# A helical minibinder against aspartate kinase

The target is an aspartate kinase from Bacteroidota.

Target sequence: MITIPQAVETIIKEQPFISEALAEGLINVSALARKIKPDIEKILMKEIKHGAIVMALNRLNPQVEISLNRGIDKMISMLGDIIVRSDLSDYTYKNSDTLIQCHSKVFEMIAPHQDTFYTLVRGVHESNLVISSLHTNLVDEYFTHEVLHLKKENLSAITLKLHESNTQVPGFYYYILKAIAWEGINIAEVISTSYEFTVLVNDEDVDRAFSVLNKLRKKK

Starting binder sequence: SREVMKEVIQTLEDLVARVQSDIKEFFENNPDPTDEQLEDLKDYVRDFVEHTLEYVIELIKRNQ

Modelled complex:
């Protein structure tokens, strides 16, 4: 059996933007009740008075607010230092039998430069390489015979250090990505390790992206 | 059957507990409620109780 409060909770949980606004007290509850009434009545297969839905929403409001605040507080406590690295290039190559040897040659050449940004991701059909623009000539030289799908230039990496078990906090990456997306900043690449979360953005967007992420940390 | 009667008892116990909690919270959050707020509470309790009792009645009827 589904009760009136359970039906209201089900509908609201399926709409995360409404749930968030409701928790912040930004929603006209009477208007929301009118909007969801047809859906509630379908779940219950019964007509329900508007006031009953209003009451159920008001009862739900404190529980939703408490749950969201706990999730947000936990995510904020996991935010660490922010590191910015500029002048990066992003290459995407088709996988081949020779591609890994090309990567090995480039890696051997940059190994003396310990602070050089370098990442390699091998996917199913293509591999991605992000490297300092200081060393793009090495990529161009050693990968001459490989099939280049895409090259992006003038990128900056913003790395957020993560303190602990980041994989155990549902919605953590969504919280970060939502903040960046809300500023209209395009993300060229996402790179994640156990303790580092990195987004690549165009150089022209890096100051705004940094400001957004730093503002999240200061809300601690 | 015993299983049906256990479900009936549990459903009614849950209804009583929830309605009591909801009424208590309403007056704690609204110590001087408006007539509209009182009408919303009345609509809620009436519809909640009616919906639950109709379910219980149908459950008993189907298992006679």
């Amino acid at each position: 059996m589904i009760t009136i409060p359970q039906a209201v909770e089900t509908i609201i949980k399926e709409q995360p933007f409404i749930s968030e606004a409701l928790a912040e007290g930004l929603i006209n509850v009477s208007a929301l009740a009118r909007k969801i009434k047809p859906d509630i009545e379908k779940i219950l297969m019964k007509e329900i008075k508007h006031g009953a839905i209003v009451m159920a929403l008001n009862r739900l409001n404190p529980q939703v607010e408490i749950s969201l605040n706990r999730g947000i507080d936990k995510m904020i406590s996991m935010l660490g230092d922010i590191i910015v690295r500029s002048d990066l290039s992003d290459y995407t190559y088709k996988n081949s039998d020779t591609l890994i040897q090309c990567h090995s040659k480039v890696f051997e050449m940059i190994a003396p430069h310990q602070d050089t940004f370098y990442t390699l991701v091998r996917g199913v059909h293509e591999s991605n390489l992000v490297i300092s623009s200081l060393h793009t000539n090495l990529v161009d030289e050693y990968f001459t015979h490989e099939v280049l799908h895409l090259k992006k230039e003038n990128l900056s990496a913003i790395t957020l250090k993560l303190h602990e078990s980041n994989t155990q906090v549902p919605g953590f990456y969504y919280y970060i990505l939502k903040a960046i997306a809300w500023e209209g900043i395009n993300i060229a690449e996402v790179i994640s390790t156990s303790y580092e979360f990195t987004v690549l953005v165009n150089d022209e967007d890096v100051d705004r992206a940094f400001s957004v992420l730093n503002k999240l940390r200061k809300k601690k | 059957s015993r299983e049906v009667m256990k479900e009936v008892i549990q459903t009614l116990e849950d209804l009583v507990a929830r309605v009591q909690s909801d009424i208590k919270e309403f007056f704690e959050n609204n110590p001087d409620p408006t007539d509209e707020q009182l009408e919303d509470l009345k609509d809620y309790v009436r519809d909640f109780v009616e919906h639950t009792l109709e379910y219980v009645i149908e459950l008993i009827k189907r298992n006679q």

All structures and binding changes described here are computed predictions, not experimental observations.

## Around the target's Met55 and Pro5

In this model, changing the binder's phenylalanine 26 to isoleucine appears to leave it far worse at binding. In the template, meaning the best design so far, Phe26 on the first helix rests against target Met55. The variant cannot be placed reliably on the target, which suggests that a smaller, branched side chain is a poor substitute for the ring.

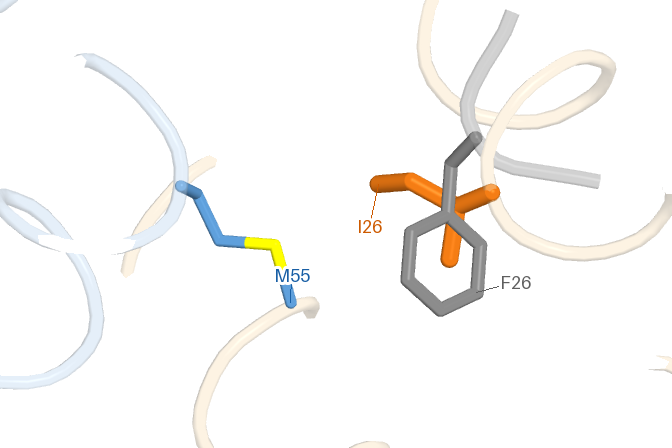
Phenylalanine 26 to isoleucine beside target Met55, with the old side chain gray, the new one orange and the target blue. Throughout, dashed lines are the polar contacts of just the one model drawn; the text counts only contacts that most of the models share.

The predicted effect on affinity of aspartate 40 to tyrosine together with phenylalanine 48 to arginine is strongly detrimental. On the binder's second helix, Asp40 lies against target Gly51 and Val54, and Phe48 against target Thr3 and Pro5. No dependable complex emerges, and the loss cannot be assigned to either replacement alone.

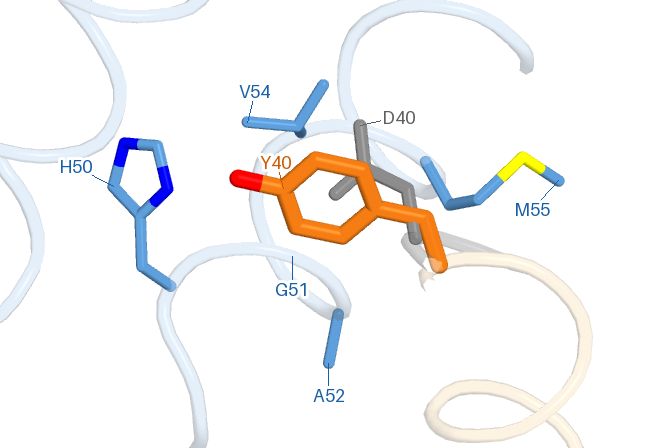
Aspartate 40 to tyrosine, overlaid on the template's pose near target Gly51 and Val54.

Phenylalanine 48 to aspartate registers as possibly neutral for predicted affinity, so the template stays. Asp48 gives up target Thr3 and Pro5 and only grazes Ile4. Binder Arg18 leaves target Pro5 and the similarly charged Arg59, while binder Glu25 stops packing against Arg59. Reduced repulsion may offset the lost packing.

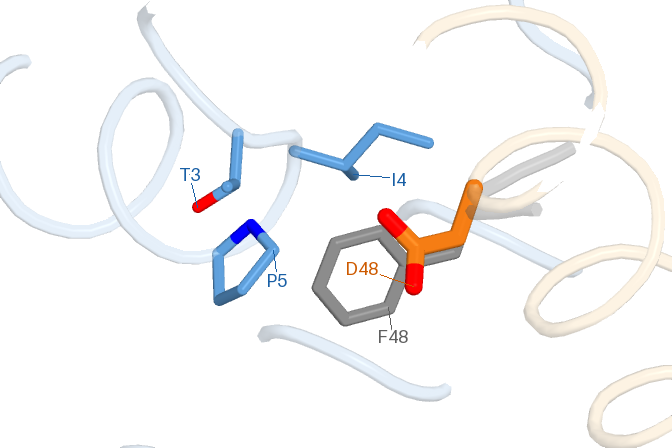
Phenylalanine 48 to aspartate, with target Thr3, Ile4 and Pro5.

## The target loop carrying Lys46 and Lys49

All told, the glutamate 54 to tyrosine variant is predicted to bind much more weakly. Binder Glu54, on the second helix, forms a salt bridge with target Lys46. The variant has no convincing bound arrangement, plausibly because a neutral ring cannot preserve that charge pairing.

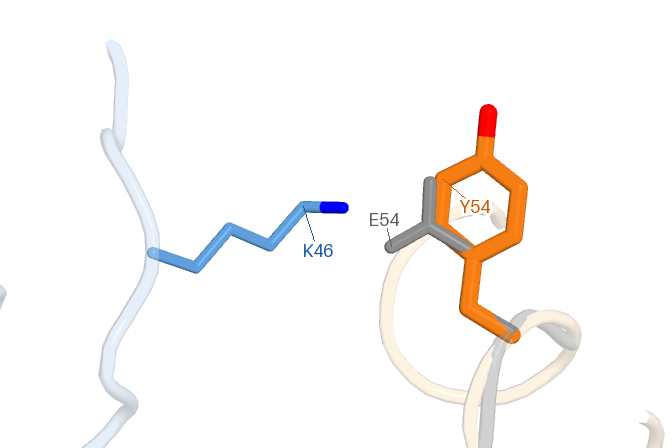
Glutamate 54 to tyrosine, overlaid on the template's pose beside target Lys46.

Modelled with the target, the variant combining aspartate 47 to asparagine and glutamate 54 to arginine is seemingly a far weaker binder. Binder Asp47 touches target Lys49 and Ala52 and hydrogen-bonds to the Lys49 backbone. The new contacts are uncertain, but removing two negative charges and adding a positive one probably suits this lysine-bearing loop poorly.

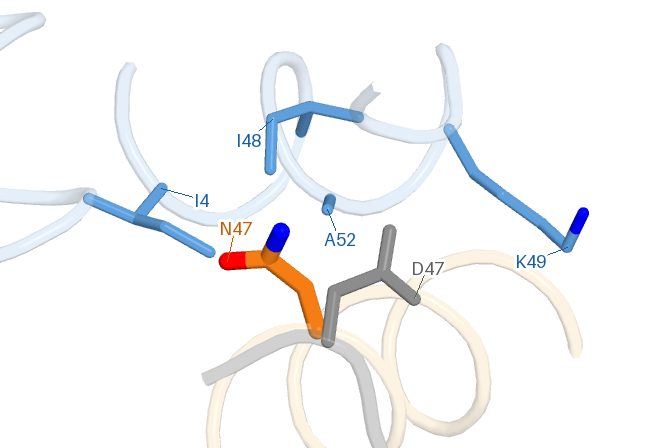
Aspartate 47 to asparagine, overlaid on the template's pose near target Lys49 and Ala52.

In the model, aspartate 43 to glutamate appears to make binding much worse. Binder Asp43 fits against target Lys49 and Gly51, whereas the variant finds no secure placement. Since the charge is unchanged, the extra methylene may be too much for a close fit against glycine.

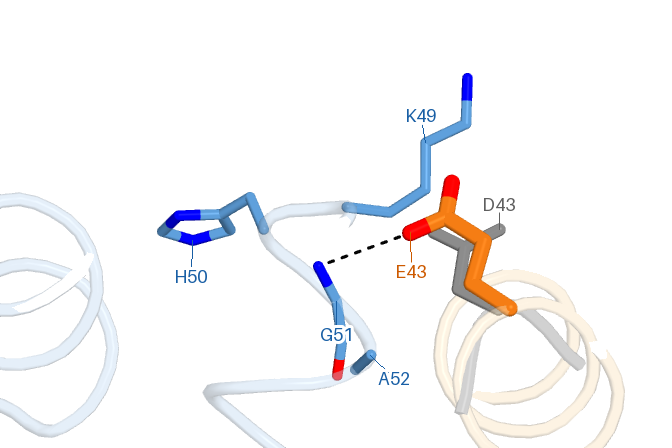
Aspartate 43 to glutamate, with target Lys49, Gly51 and Ala52.

The expected effect of histidine 51 to aspartate on affinity is severely detrimental. Binder His51 hydrogen-bonds to the backbone of target Ile2 and leans on Leu44 and Lys46. The variant's position is unresolved; aspartate may be too short to span these segments, however suitable its charge looks beside a lysine.

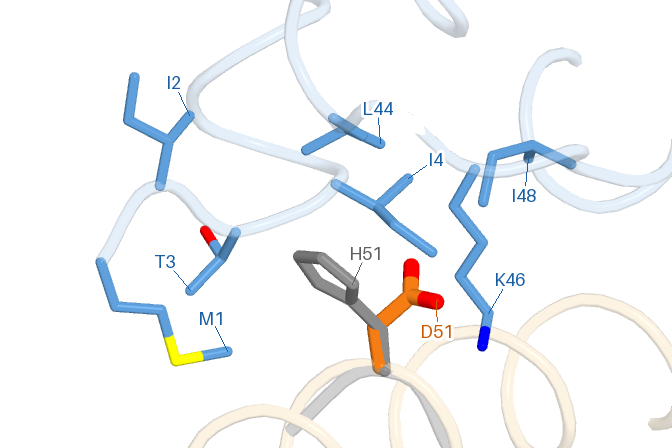
Histidine 51 to aspartate, overlaid on the template's pose among target Ile2, Leu44 and Lys46.

Glutamate 50 to tyrosine is flagged for a possible large loss of predicted affinity. Binder Glu50 only brushes target Lys46, and the variant yields no trustworthy complex. So slight a contact does not explain the loss.

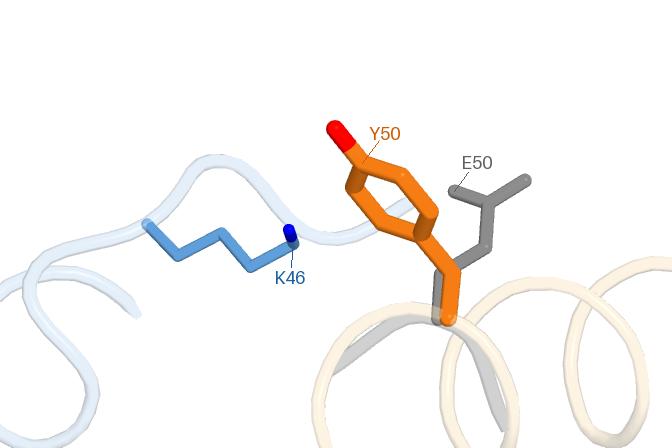
Glutamate 50 to tyrosine, overlaid on the template's pose near target Lys46.

Overall, the variant pairing histidine 51 to threonine with threonine 52 to tryptophan is computed to bind far more weakly. In the template, Thr52 touches target Met1, next to the hydrogen bond from binder His51 to target Ile2. With no reliable structure for the variant, loss of that bond and crowding by tryptophan both remain possible causes.

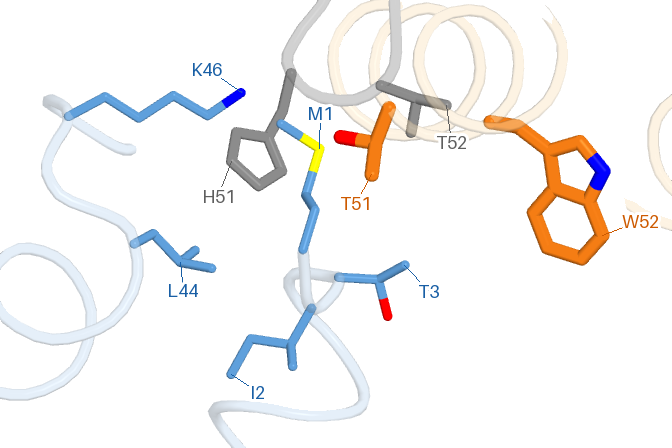
Histidine 51 to threonine and threonine 52 to tryptophan, with target Met1, Ile2, Leu44 and Lys46.

## Along the binder's second helix

The aspartate 40 to glycine variant, modelled in complex, seems a much weaker binder. Glycine removes the side chain that meets target Gly51 and Val54, and no clear binding mode remains. Its flexibility may also loosen the helix.

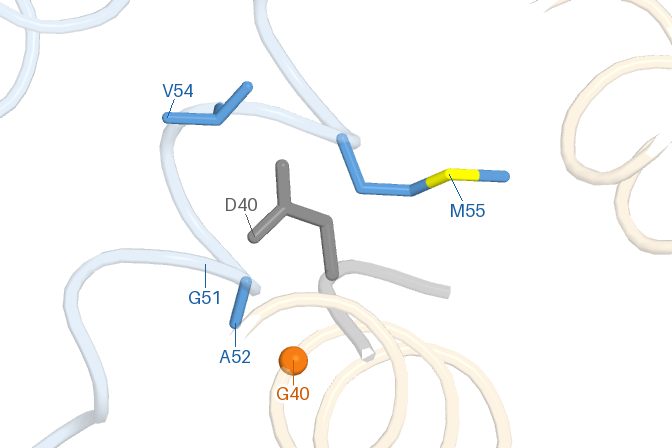
Aspartate 40 to glycine, opposite target Gly51 and Val54.

In this model, glutamate 50 to aspartate together with glutamate 54 to aspartate appears to improve binding. Asp50 still only skims target Lys46, Asp54 keeps the salt bridge to it, and binder Asp47 gains a salt bridge with target Lys49. The shorter acids may let the helix settle better against the loop, though their separate contributions are unknown. Both are carried into the new template.

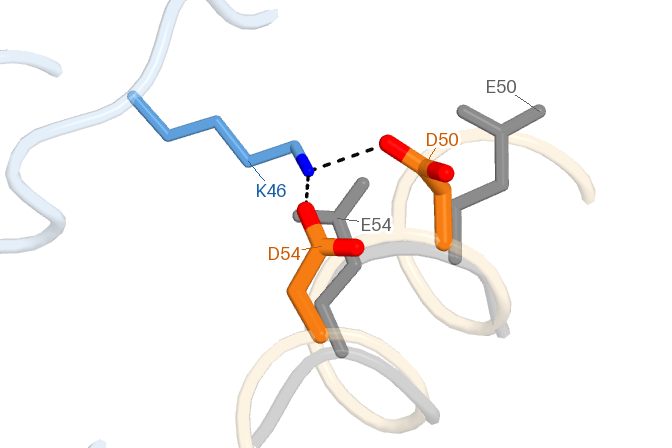
Glutamate 50 to aspartate and glutamate 54 to aspartate, beside target Lys46.

For leucine 41 to tyrosine, the computed effect on affinity is highly detrimental relative to this template. Binder Leu41 makes a hydrophobic contact with target Met55. The variant cannot be positioned with confidence, perhaps because a larger ring with a polar tip does not fit there.

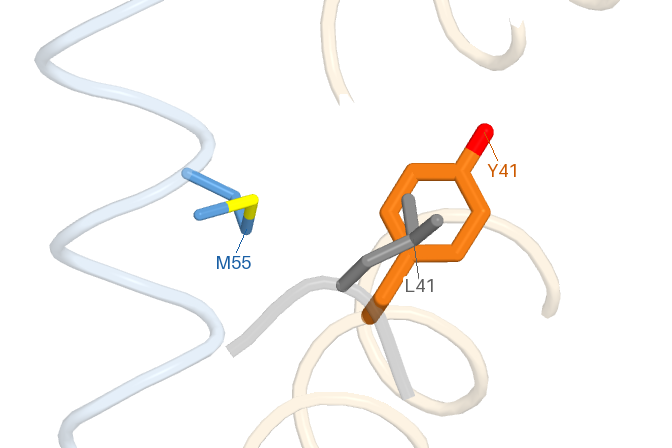
Leucine 41 to tyrosine, beside target Met55.

## Facing the target's N terminus and Arg59

Arginine 18 to proline signals a possible loss of predicted affinity. Arg18, on the binder's first helix, touches target Pro5 but sits near the like charge of Arg59. Pro18 makes no lasting contact, and binder Glu25 loses its salt bridge to Arg59. These losses, perhaps with distortion of the helix by proline, seem to outweigh any relief from repulsion.

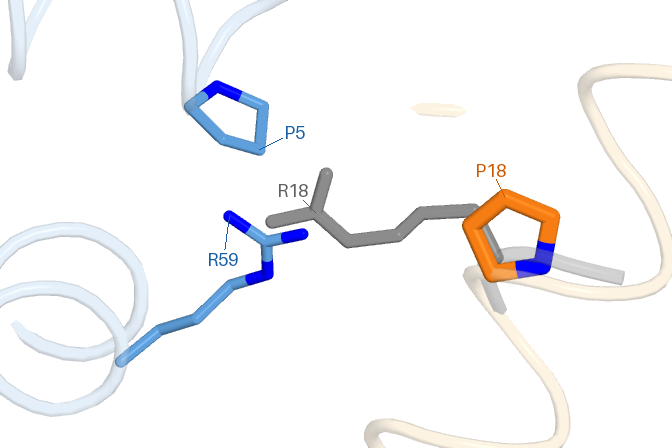
Arginine 18 to proline, with target Pro5 and Arg59.

All told, the phenylalanine 48 to asparagine variant is predicted to bind more strongly, and it becomes the template. Asn48 settles against target Ile4 in place of Thr3 and Pro5, while binder Arg18 shifts from Pro5 to Thr3 and away from target Arg59. Aspartate at position 48 also separates the arginines, with no gain on the starting template. The advantage may therefore lie in a neutral amide making fuller contact with Ile4, although the templates differ.

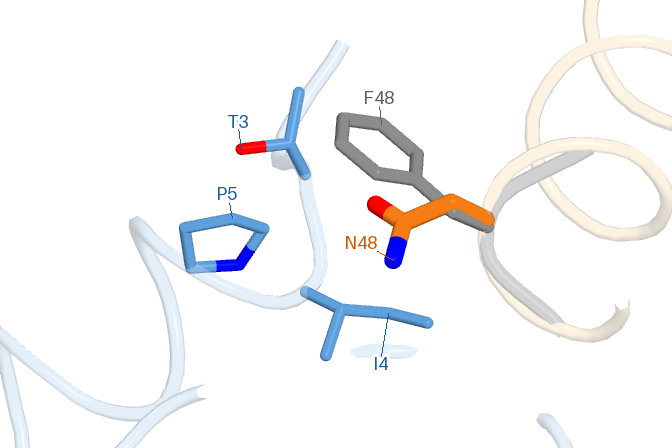
Phenylalanine 48 to asparagine, with target Thr3, Ile4 and Pro5.

Modelled against the target, the glutamate 25 to tryptophan variant is seemingly a stronger binder, and the replacement is kept. Glu25, on the first helix, lies against target Arg59 and forms a salt bridge with it. Trp25 instead spreads across Met55, Asn58 and Arg59, and binder Ser21 gains a hydrogen bond to Arg59. Broader packing and the new bond probably more than repay the lost bridge, especially as binder Asp22 still pairs with that arginine.

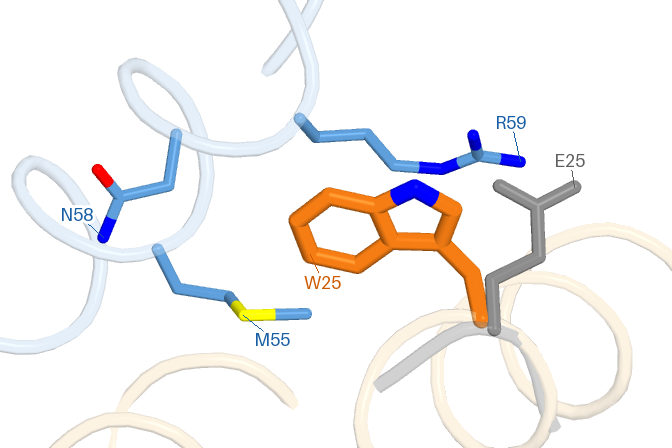
Glutamate 25 to tryptophan, with target Met55, Asn58 and Arg59.

## The interface as a whole

The best design combines glutamate 25 to tryptophan, phenylalanine 48 to asparagine, glutamate 50 to aspartate and glutamate 54 to aspartate. It is predicted to bind far better than the starting binder, with a confidently modelled interface.

Final binder sequence: SREVMKEVIQTLEDLVARVQSDIKWFFENNPDPTDEQLEDLKDYVRDNVDHTLDYVIELIKRNQ

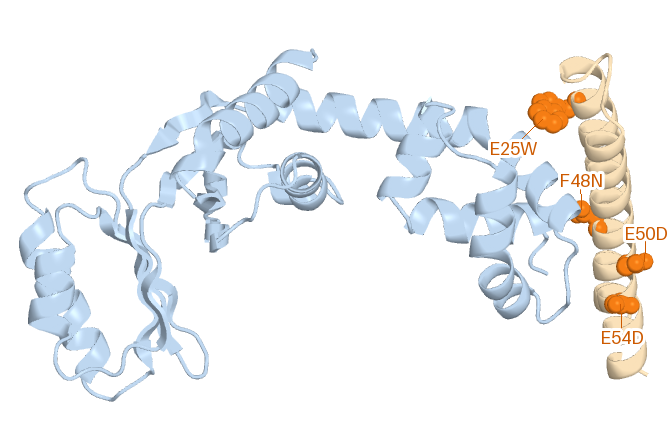
The final complex, with the target pale blue, the binder pale orange and the side chains that differ from the start as orange spheres.

The predictions favor hydrophobic cover for target Met55, supplied by binder Trp25, Phe26, Leu41 and Tyr44, with Ser21 and Asp22 as polar partners for target Arg59. On the second helix they favor short acids: Asp40 and Asp43 against target Gly51, Asp47 and Asp54 paired with target Lys49 and Lys46, and Asp50 alongside. At the target's N terminus, they favor a small neutral amide at binder position 48 and a histidine at 51 that reaches the Ile2 backbone, while binder Thr52 and Tyr55 cover target Met1.

They disfavor tyrosine at binder positions 41, 50 and 54, proline at 18, glycine at 40 and aspartate at 51. Even replacements that preserve charge or hydrophobicity, such as glutamate at 43 or isoleucine at 26, fare badly in the model, so this surface appears to select for side-chain length and shape as well as chemistry.